# Nanobody substitutions at the interface with a molybdopterin synthase sulfur carrier subunit

A methionine just ahead of the C-terminal diglycine marks one edge of the site examined here, on the molybdopterin synthase sulfur carrier subunit from the Terrabacteria group. The binder was a nanobody (VHH). All structures and binding outcomes below came from computation, and none from experiment.

Target sequence: MASIRIPNVLRHHTEGARSVTVSASTVGEALEALFKQHPSLRDSLIPKSGDIFEAVNLFLNDTDIGSADRLDTQVSEGDSITILPAMAGG

Starting nanobody: QVQLQESGGGLVQPGGSLRLSCAASGSNFSDYDMGWYRQPPGKQREWVATIFDDGGPFYADSVKGRFAISRDNAKNTVYLQMNDLKPEDTAVYYCNAGGRYDKSWGQGTQVTVSS

The predicted pose of the binder on its target:
């Protein structure tokens, strides 16, 4: 199981939870599992362009996974994925 | 609603140091994740660092190892210690609680790194 840390500004999508535990093998799979548990996060995190990195920065433990090809990054038991708000777009 | 006031900017030479401060007003500061952002001349505002309510800091790769974010919840203040400054660090620096999800931004503080 891996944990996904939710920034305070988005916790209304997770009923106040600071983190969500998921079972997944990659960062991308972990995000999809998160969206299945909390569907409103999908619209908040994924802009119409489809590029999540317009809205947020993602870390796997201490590593910035700042591109779409990094979503295939392997996730192990006890890993932490951190969602950080990106720069305001407008 | 949180109001934010940045301070501590200035002119420094490459390799120098500055410490920025972000004073927050309003309730529940200790519950917020706080971030520093910067806007270089002619560019869009970009993320620099974030500190979670439990103190787990995260940094953009461009500043990792040179900048240190910290917070003092008793003073409702977030700090950015900037060491080994480079000309590319020149920007207006802002603190903010939500990035693109929070429309409340202060005036920022100018940091200029020039010989």
């Amino acid at each position: 199981m891996a944990s996904i840390r939710i920034p305070n500004v988005l916790r209304h999508h997770t009923e106040g939870a600071r983190s969500v535990t998921v079972s997944a093998s990659t960062v991308g799979e972990a995000l999809e599992a998160l969206f299945k548990q909390h569907p409103s996060l999908r619209d908040s995190l994924i802009p119409k362009s489809g590029d999540i990195f317009e809205a947020v920065n993602l870390f796997l433990n201490d590593t910035d996974i700042g591109s779409a090809d990094r979503l295939d990054t392997q996730v192990s038991e006890g890993d932490s994925i951190t969602i950080l708000p990106a720069m305001a777009g407008g | 609603q949180v109001q934010l006031q940045e301070s501590g900017g200035g002119l420094v030479q490459p390799g120098g140091s500055l410490r920025l401060s972000c004073a927050a007003s309003g309730s529940n500061f200790s519950d917020y994740d706080m971030g520093w952002y910067r806007q270089p001349p002619g560019k869009q505002r970009e993320w620099v660092a974030t500190i979670f309510d439990d103190g787990g800091p995260f940094y953009a790769d461009s500043v990792k190892g040179r900048f240190a974010i910290s917070r003092d919840n008793a003073k409702n203040t977030v700090y950015l210690q900037m060491n080994d400054l480079k000309p590319e660090d020149t920007a207006v620096y802002y603190c903010n609680a939500g990035g693109r999800y929070d429309k409340s931004w202060g005036q920022g503080t100018q940091v200029t790194v020039s010989s």

Residues are numbered sequentially along each chain, without an antibody numbering scheme. In the starting model, target M87 lay against framework residues Y37 and R45 of the binder. Binder W47, T50, F52 and F58 covered a strand surface centred on target L84, while binder D33, D53 and D54 paired with target R11, R18 and R5, respectively. CDR3 reached toward target V9 and P85.

All substitutions were in the binder. Each mutant was compared with the parent, meaning the best design up to that point, and its substitutions were carried forward only if it outranked that parent.

## CDR3 and the strand surface

R100→L replaced a CDR3 arginine that rested against target A55. Predicted affinity was about that of the parent, which was kept. The leucine still met A55 and also reached target M87 and A88. These added nonpolar contacts brought no evident gain, and the arginine's charge appeared dispensable.

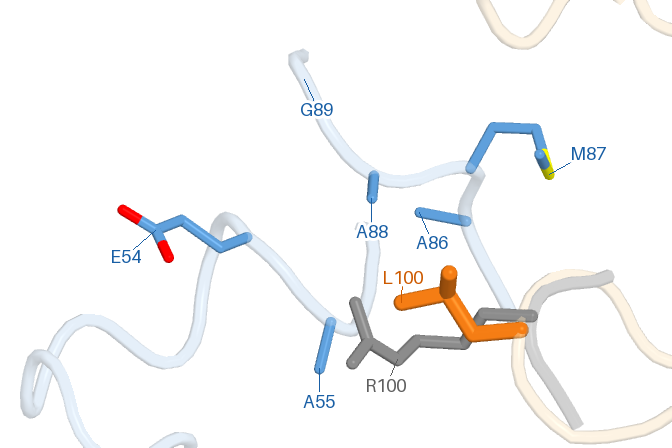
R100→L near target A55, M87 and A88, with the old side chain in gray, the new one in orange and target residues in blue. Only one of the repeated predictions is pictured each time, with dashes for its possible hydrogen bonds; the text goes by what most predictions agree on, which may be fewer bonds.

T50→V/Y59→R altered two CDR2 residues: T50 lay against target L84, and Y59 only grazed target F59. Following these substitutions, the complex was predicted to be less stable. V50 kept the L84 contact and R59 remained peripheral, but the binder shifted on the target. CDR3 gained contacts with target R11 and H12, while binder D33 lost its salt bridge to R11, W47 left target N57 and F58 left L84. The looser cover of the strands may explain the decline, which could not be assigned to either substitution.

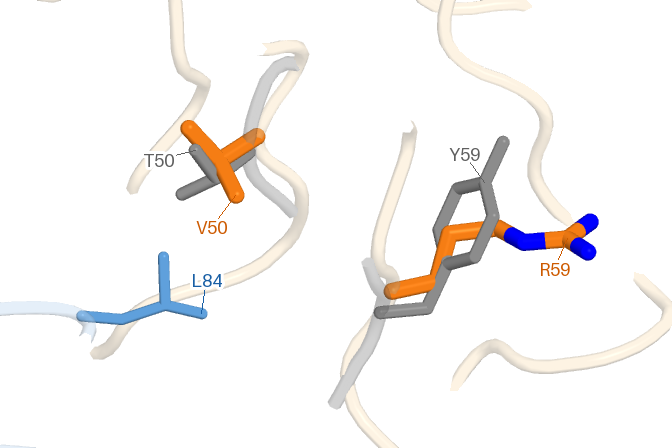
T50→V/Y59→R, shown with target L84.

F58→V shortened a CDR2 side chain that spanned target F59, T82 and L84. The change greatly hurt predicted binding, and the mutant could not be placed reliably on the target. A small, β-branched valine probably could not cover the broad, largely nonpolar patch that the ring had occupied.

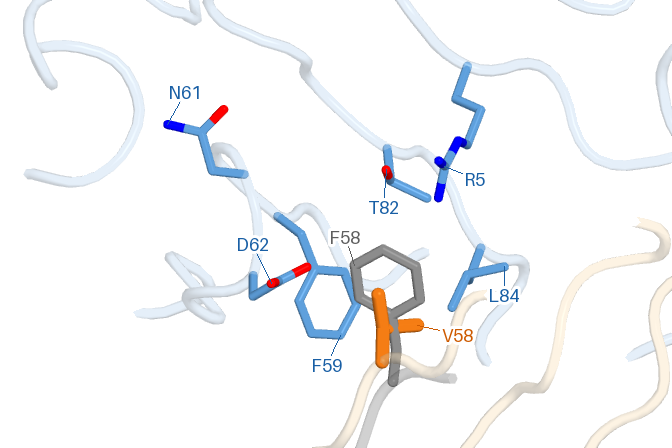
F58→V with target F59, T82, L84 and neighbouring residues.

F58→V/Y59→V replaced the same ring together with the adjacent tyrosine, which lay at the fringe of target F59. The expected affinity trailed that of the parent by a wide margin. Again no dependable binding geometry emerged. Because F58→V alone had done as much, the effect of the second valine could not be read.

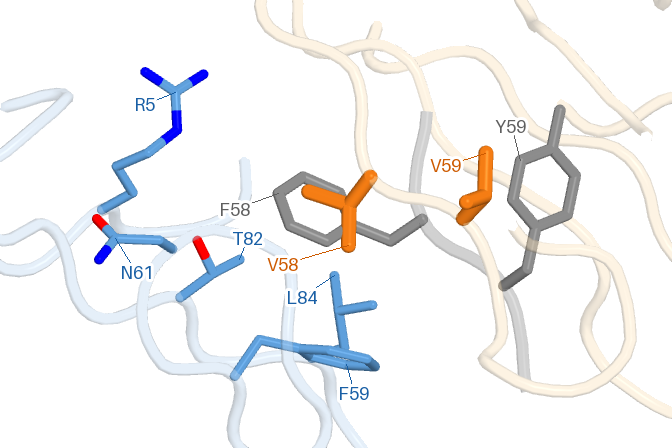
F58→V/Y59→V near target F59, T82 and L84.

F52→H/F58→S exchanged both CDR2 phenylalanines for polar residues. F52 had contacted target R5, T82 and L84, sharing the latter two with F58. Predicted affinity was sharply diminished, and the arrangement of the complex was uncertain. Loss of nonpolar cover over the strands was a likely cause, although the histidine's share was unknown.

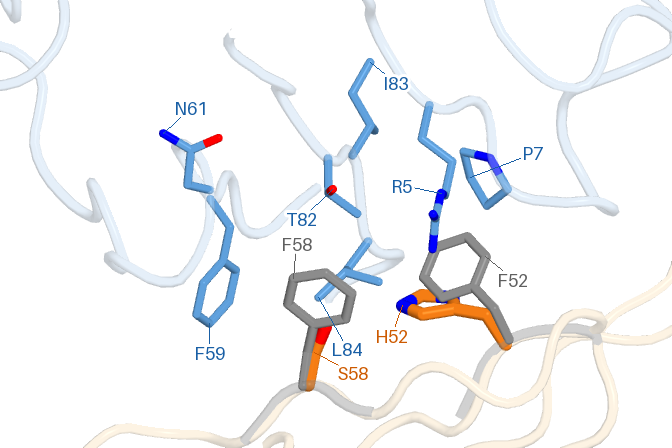
F52→H/F58→S, laid onto the parent's pose, with target R5, P7, F59, T82 and L84.

Y101→G removed a CDR3 side chain from among target V9, L10 and P85, where the tyrosine also hydrogen-bonded to the backbone of target S44. The modelled complex was less stable. Glycine made only a faint contact with V9. Binder D53 gained a hydrogen bond to target N8, but the D33 salt bridge to R11 and the R100 contact with A55 disappeared. The loop had presumably lost an anchor and become more flexible.

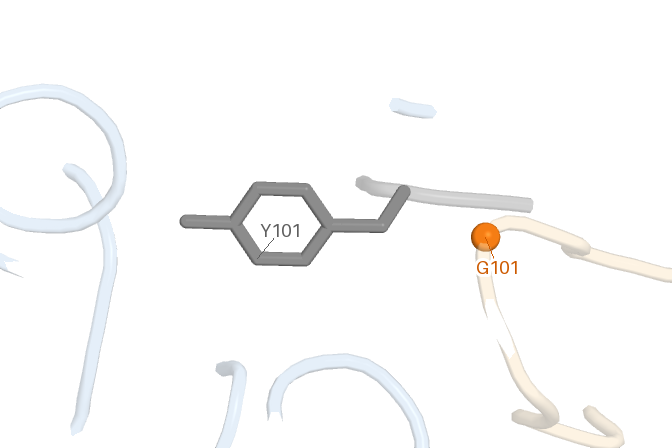
Y101→G, with the parent binder laid onto the new pose and no target residue close enough to be drawn.

## The loops facing P7, V9 and P85

G56→P/R100→H combined a change at a CDR2 glycine that skimmed target R5 with one at the arginine on target A55. The pair helped predicted binding, and this mutant became the parent. P56 and H100 made much the same contacts as their predecessors, while binder Y101 gained packing against target S44 and V56. Proline may have stiffened the CDR2 turn, but the local contacts did not explain the gain, and neither substitution was tested alone.

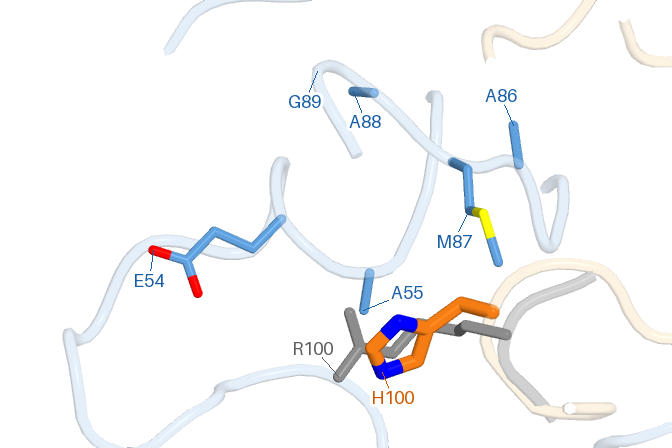
R100→H, one of the two substitutions, near target A55, M87 and A88.

G98→L added a side chain at a CDR3 position only marginally in contact with target V9 and P85. The predicted affinity exceeded that of the parent, and the leucine was carried forward. L98 settled against P85, probably filling space that glycine had left empty. Binder P56 now pressed on target R5 and H100 on V9, while Y101 hydrogen-bonded to the P85 backbone and lay along target A86 and M87. The gain came even though binder Y37 lost its own hydrogen bond to P85, and D33 lost both its packing on N8 and its salt bridge to R11.

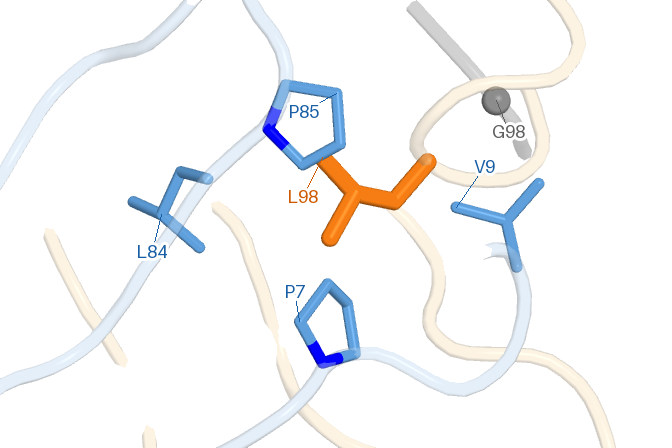
G98→L among target P7, V9, L84 and P85.

L98→I/Y101→I placed isoleucines at the leucine on target P85 and at the tyrosine running along target P85, A86 and M87. Computed affinity fell far below that of the parent. I98 still met P85, whereas I101 made no persistent contact with the target. This pointed to the missing tyrosine, although β-branching at position 98 could also have contributed.

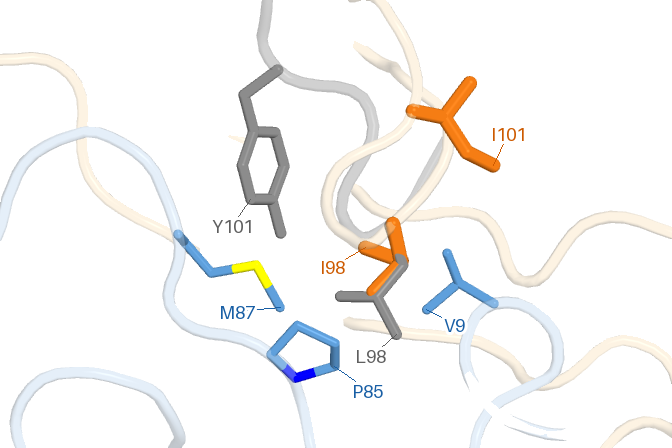
L98→I/Y101→I, with the parent binder laid onto the new pose, near target V9, P85 and M87.

F52→M/H100→Y changed the CDR2 ring that by then touched target R5, P7, T82 and L84, along with the histidine on target V9. Following these substitutions, the complex was predicted to be more stable, and both were adopted. M52 kept the contacts with R5, P7 and T82, though it and binder T50 no longer reached L84. Y100 lay on V9 and added a hydrogen bond to target N8. That bond and the flexible fit of methionine were both plausible contributors, but they were not separated.

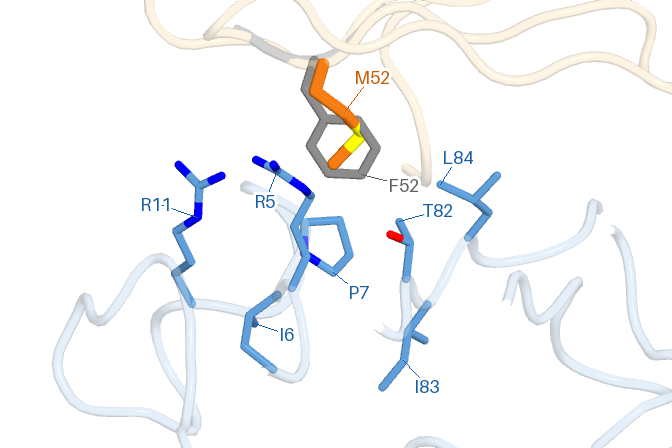
F52→M, one of the two substitutions, with target R5, P7, T82 and L84.

Y101→M replaced the tyrosine that hydrogen-bonded to the backbone of target P85 and covered A86 and M87. The change was very damaging to predicted binding. Methionine only brushed A86 and M87, and the bond to P85 was gone. Binder Y100 also lost its bond to N8, and T50 took the place of W47 on L84. A flexible nonpolar chain apparently could not stand in for a flat ring bearing a hydroxyl.

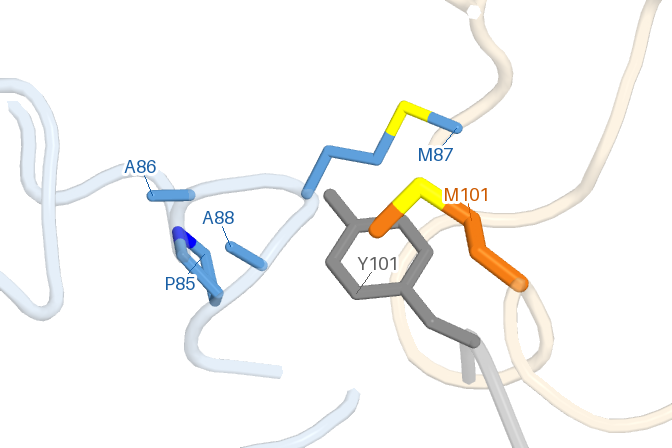
Y101→M beside target P85, A86, M87 and A88.

## CDR2, the arginine edge and adjoining positions

D54→S/F58→K altered a CDR2 aspartate, by then only in slight contact with target R18, and the ring over target F59, T82 and L84. The expected affinity trailed far behind that of the parent. K58 reached the same patch, formed a salt bridge with target D62 and hydrogen-bonded to the backbone of target N61. S54 made a backbone hydrogen bond with R5, while Y100 lost its bond to N8. The new polar contacts, which compete with water, probably could not repay the loss of aromatic packing, though the serine may have shared the blame.

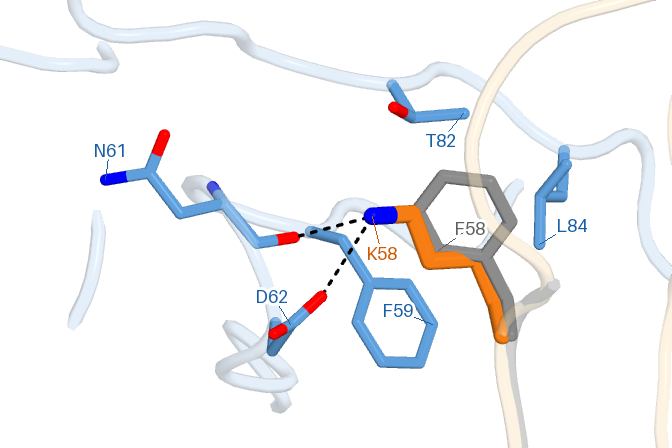
F58→K, from D54→S/F58→K, with target F59, N61, D62, T82 and L84.

F58→K/L98→Y paired the same replacement of the CDR2 ring with a larger residue at position 98, where leucine now touched target L84 and P85. Predicted affinity was again greatly diminished. K58 repeated its contacts, and Y98 lay on V9 and P85 but not on L84. Binder T50 and M52 picked up L84, with M52 leaving R5 and T82. The lysine common to both mutants was the likelier cause, so the effect of the tyrosine remained unresolved.

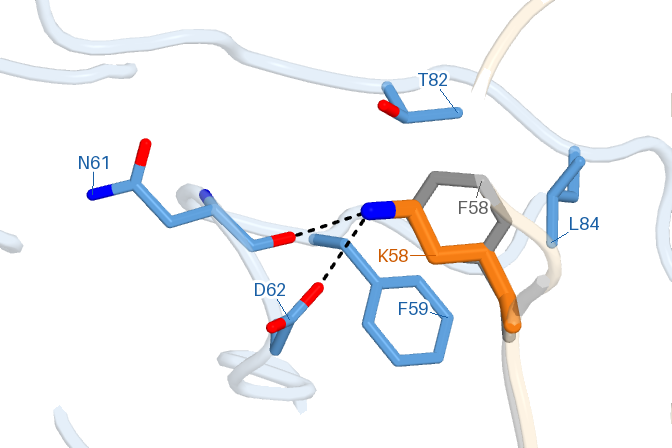
F58→K, from F58→K/L98→Y, near target F59, D62, T82 and L84.

D54→M/Y100→F removed the acid near target R18 and the hydroxyl of the tyrosine that engaged target N8 and V9. The modelled complex was less stable. M54 leaned on R18, but F100 held no lasting contact with the target, and W47 gave way to T50 and M52 on L84. The hydroxyl may have been holding the ring in place, although lost negative charge beside the target's arginines could also have mattered.

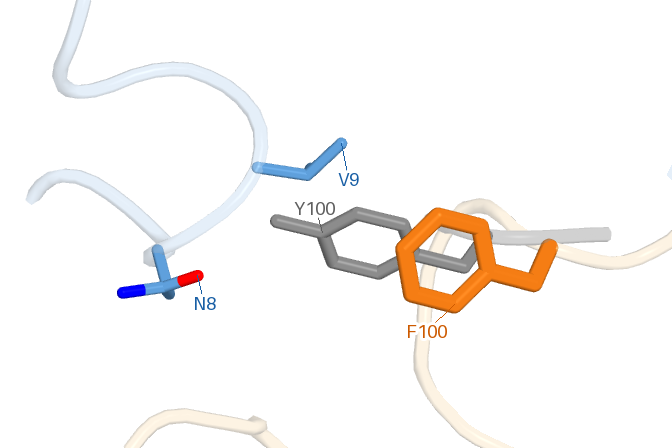
Y100→F, one of the two substitutions, with target N8 and V9.

D54→W put a bulky aromatic residue in place of the aspartate at the fringe of target R18. The change strongly hurt predicted binding. The indole lay against target R5 and R18, and Y100 gained contacts with target R11 and H12. However, binder M52 left P7, and on the far side Y37 and R45 both released M87. The tryptophan seemed to have tilted the binder, besides removing a charge suited to this basic edge.

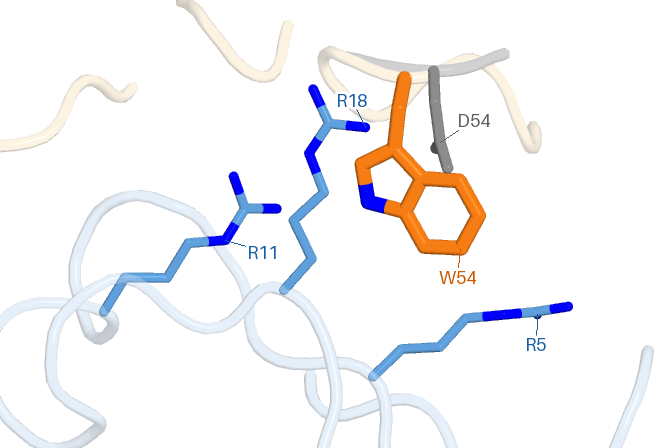
D54→W among target R5, R11 and R18.

D31→R/D53→N replaced two aspartates. D31, in CDR1, made a backbone hydrogen bond with target N8, and D53, in CDR2, formed salt bridges with target R11 and R18. The computed affinity trailed that of the parent. R31 preserved the backbone bond, whereas N53 made only glancing contact with the arginines. The lost salt bridges were the simplest explanation, possibly compounded by a positive charge near an already basic surface.

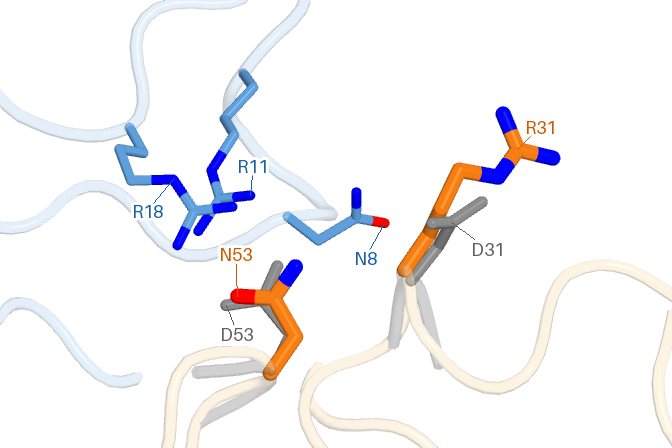
D31→R/D53→N with target N8, R11 and R18.

## The C-terminal segment and the F59 patch

Y101→L introduced a branched aliphatic residue where tyrosine engaged target P85, A86 and M87. Predicted affinity dropped steeply. Leucine scarcely reached M87 and could not supply the side-chain hydrogen bond. Binder W47 and L98 lost target L84, T50 gained it, and Y100 lost its bond to N8. As with methionine and isoleucine, hydrophobicity alone appeared insufficient at this position.

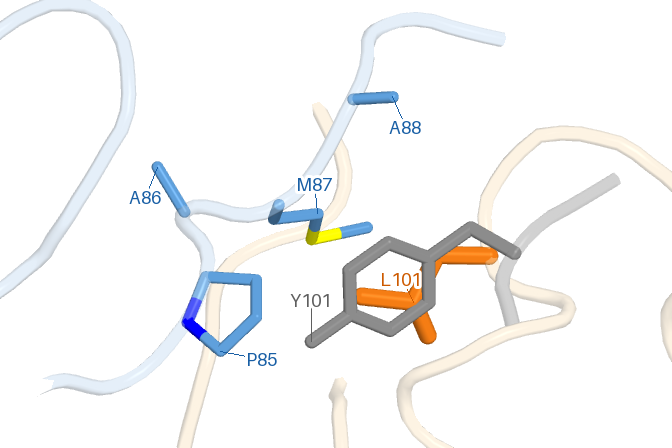
Y101→L beside target P85, A86 and M87.

Y59→F removed the hydroxyl from a binder residue that only grazed target F59. The complex was predicted to be about equally stable, and the parent was retained. The phenylalanine was just as peripheral and no other contact changed, suggesting that the hydroxyl contributed little.

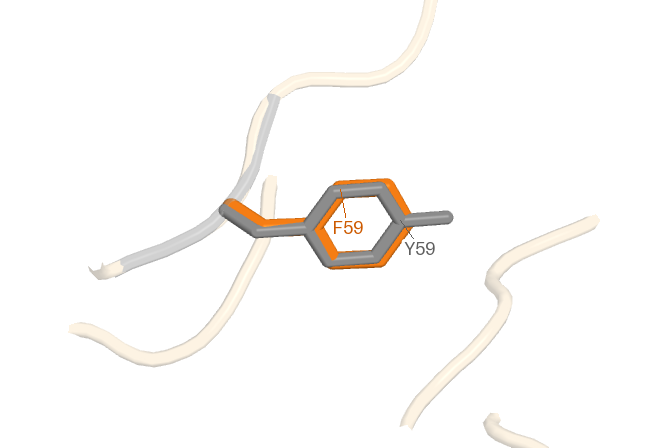
Y59→F, with no target residue close enough to be drawn.

F58→L/G99→F changed the ring over target F59, T82 and L84, together with a CDR3 glycine at the margin of target V9 and P85. The pair severely hurt predicted binding. L58 touched the same patch, while F99 hardly met P85. Binder D54 and P56 gained backbone hydrogen bonds with R5, but W47 ceded L84 to T50, and Y100 lost its bond to N8. Leucine may have covered the patch less closely, or the new ring may have distorted CDR3; the contacts did not distinguish these possibilities.

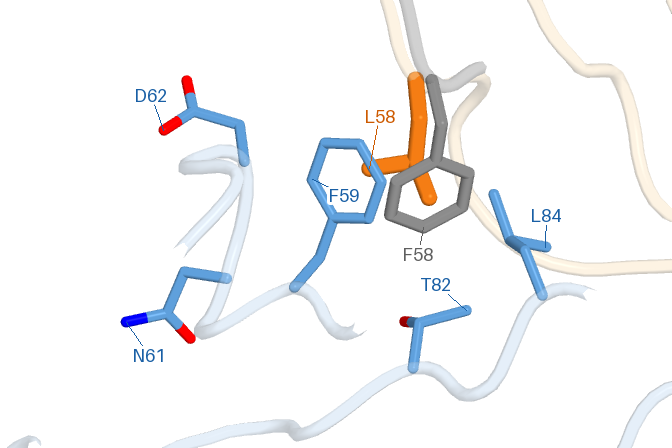
F58→L, one of the two substitutions, with target F59, T82 and L84.

## The whole interface

The best design carried F52→M/G56→P/G98→L/R100→Y relative to the start. It was predicted to bind far better than the starting nanobody, and its interface was modelled with confidence.

Final nanobody: QVQLQESGGGLVQPGGSLRLSCAASGSNFSDYDMGWYRQPPGKQREWVATIMDDGPPFYADSVKGRFAISRDNAKNTVYLQMNDLKPEDTAVYYCNALGYYDKSWGQGTQVTVSS

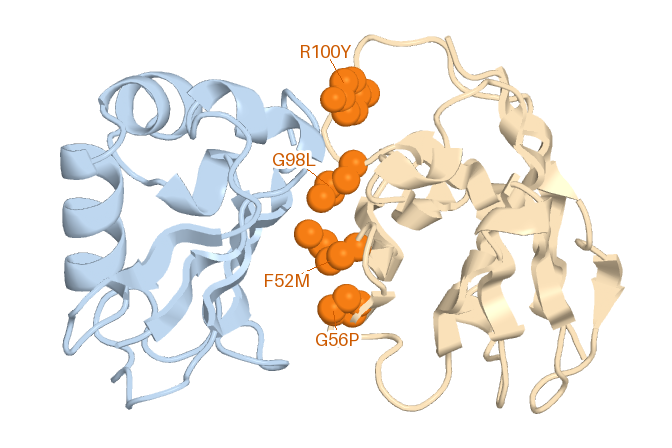
The final complex, with the target in pale blue, the binder in pale orange and the side chains that differ from the start as orange spheres.

The predictions favored two aromatic anchors on the binder: phenylalanine at position 58, over target F59, T82 and L84, and tyrosine at 101, along target P85, A86 and M87. Every mutant that replaced either was predicted to bind less well, even when the replacement was hydrophobic or formed a new salt bridge. Between the anchors, leucine at 98 was favored over glycine for covering target L84 and P85, and it was the only gain traced to a single substitution.

The favored design also had methionine at 52 and proline at 56 against target R5, and tyrosine at 100 on target N8 and V9, although each arrived with a second change. Framework W47 on target F59 and L84, and Y37, R45 and W105 around target M87, completed the nonpolar surface but were never varied. Along the basic edge formed by target R5, R11 and R18, the predictions favored keeping aspartates at binder positions 53 and 54, and they disfavored tryptophan at 54. Overall, they favored filling empty nonpolar space and keeping acids beside the arginines, while avoiding extra contacts that came at the cost of either aromatic anchor or of the hold on M87.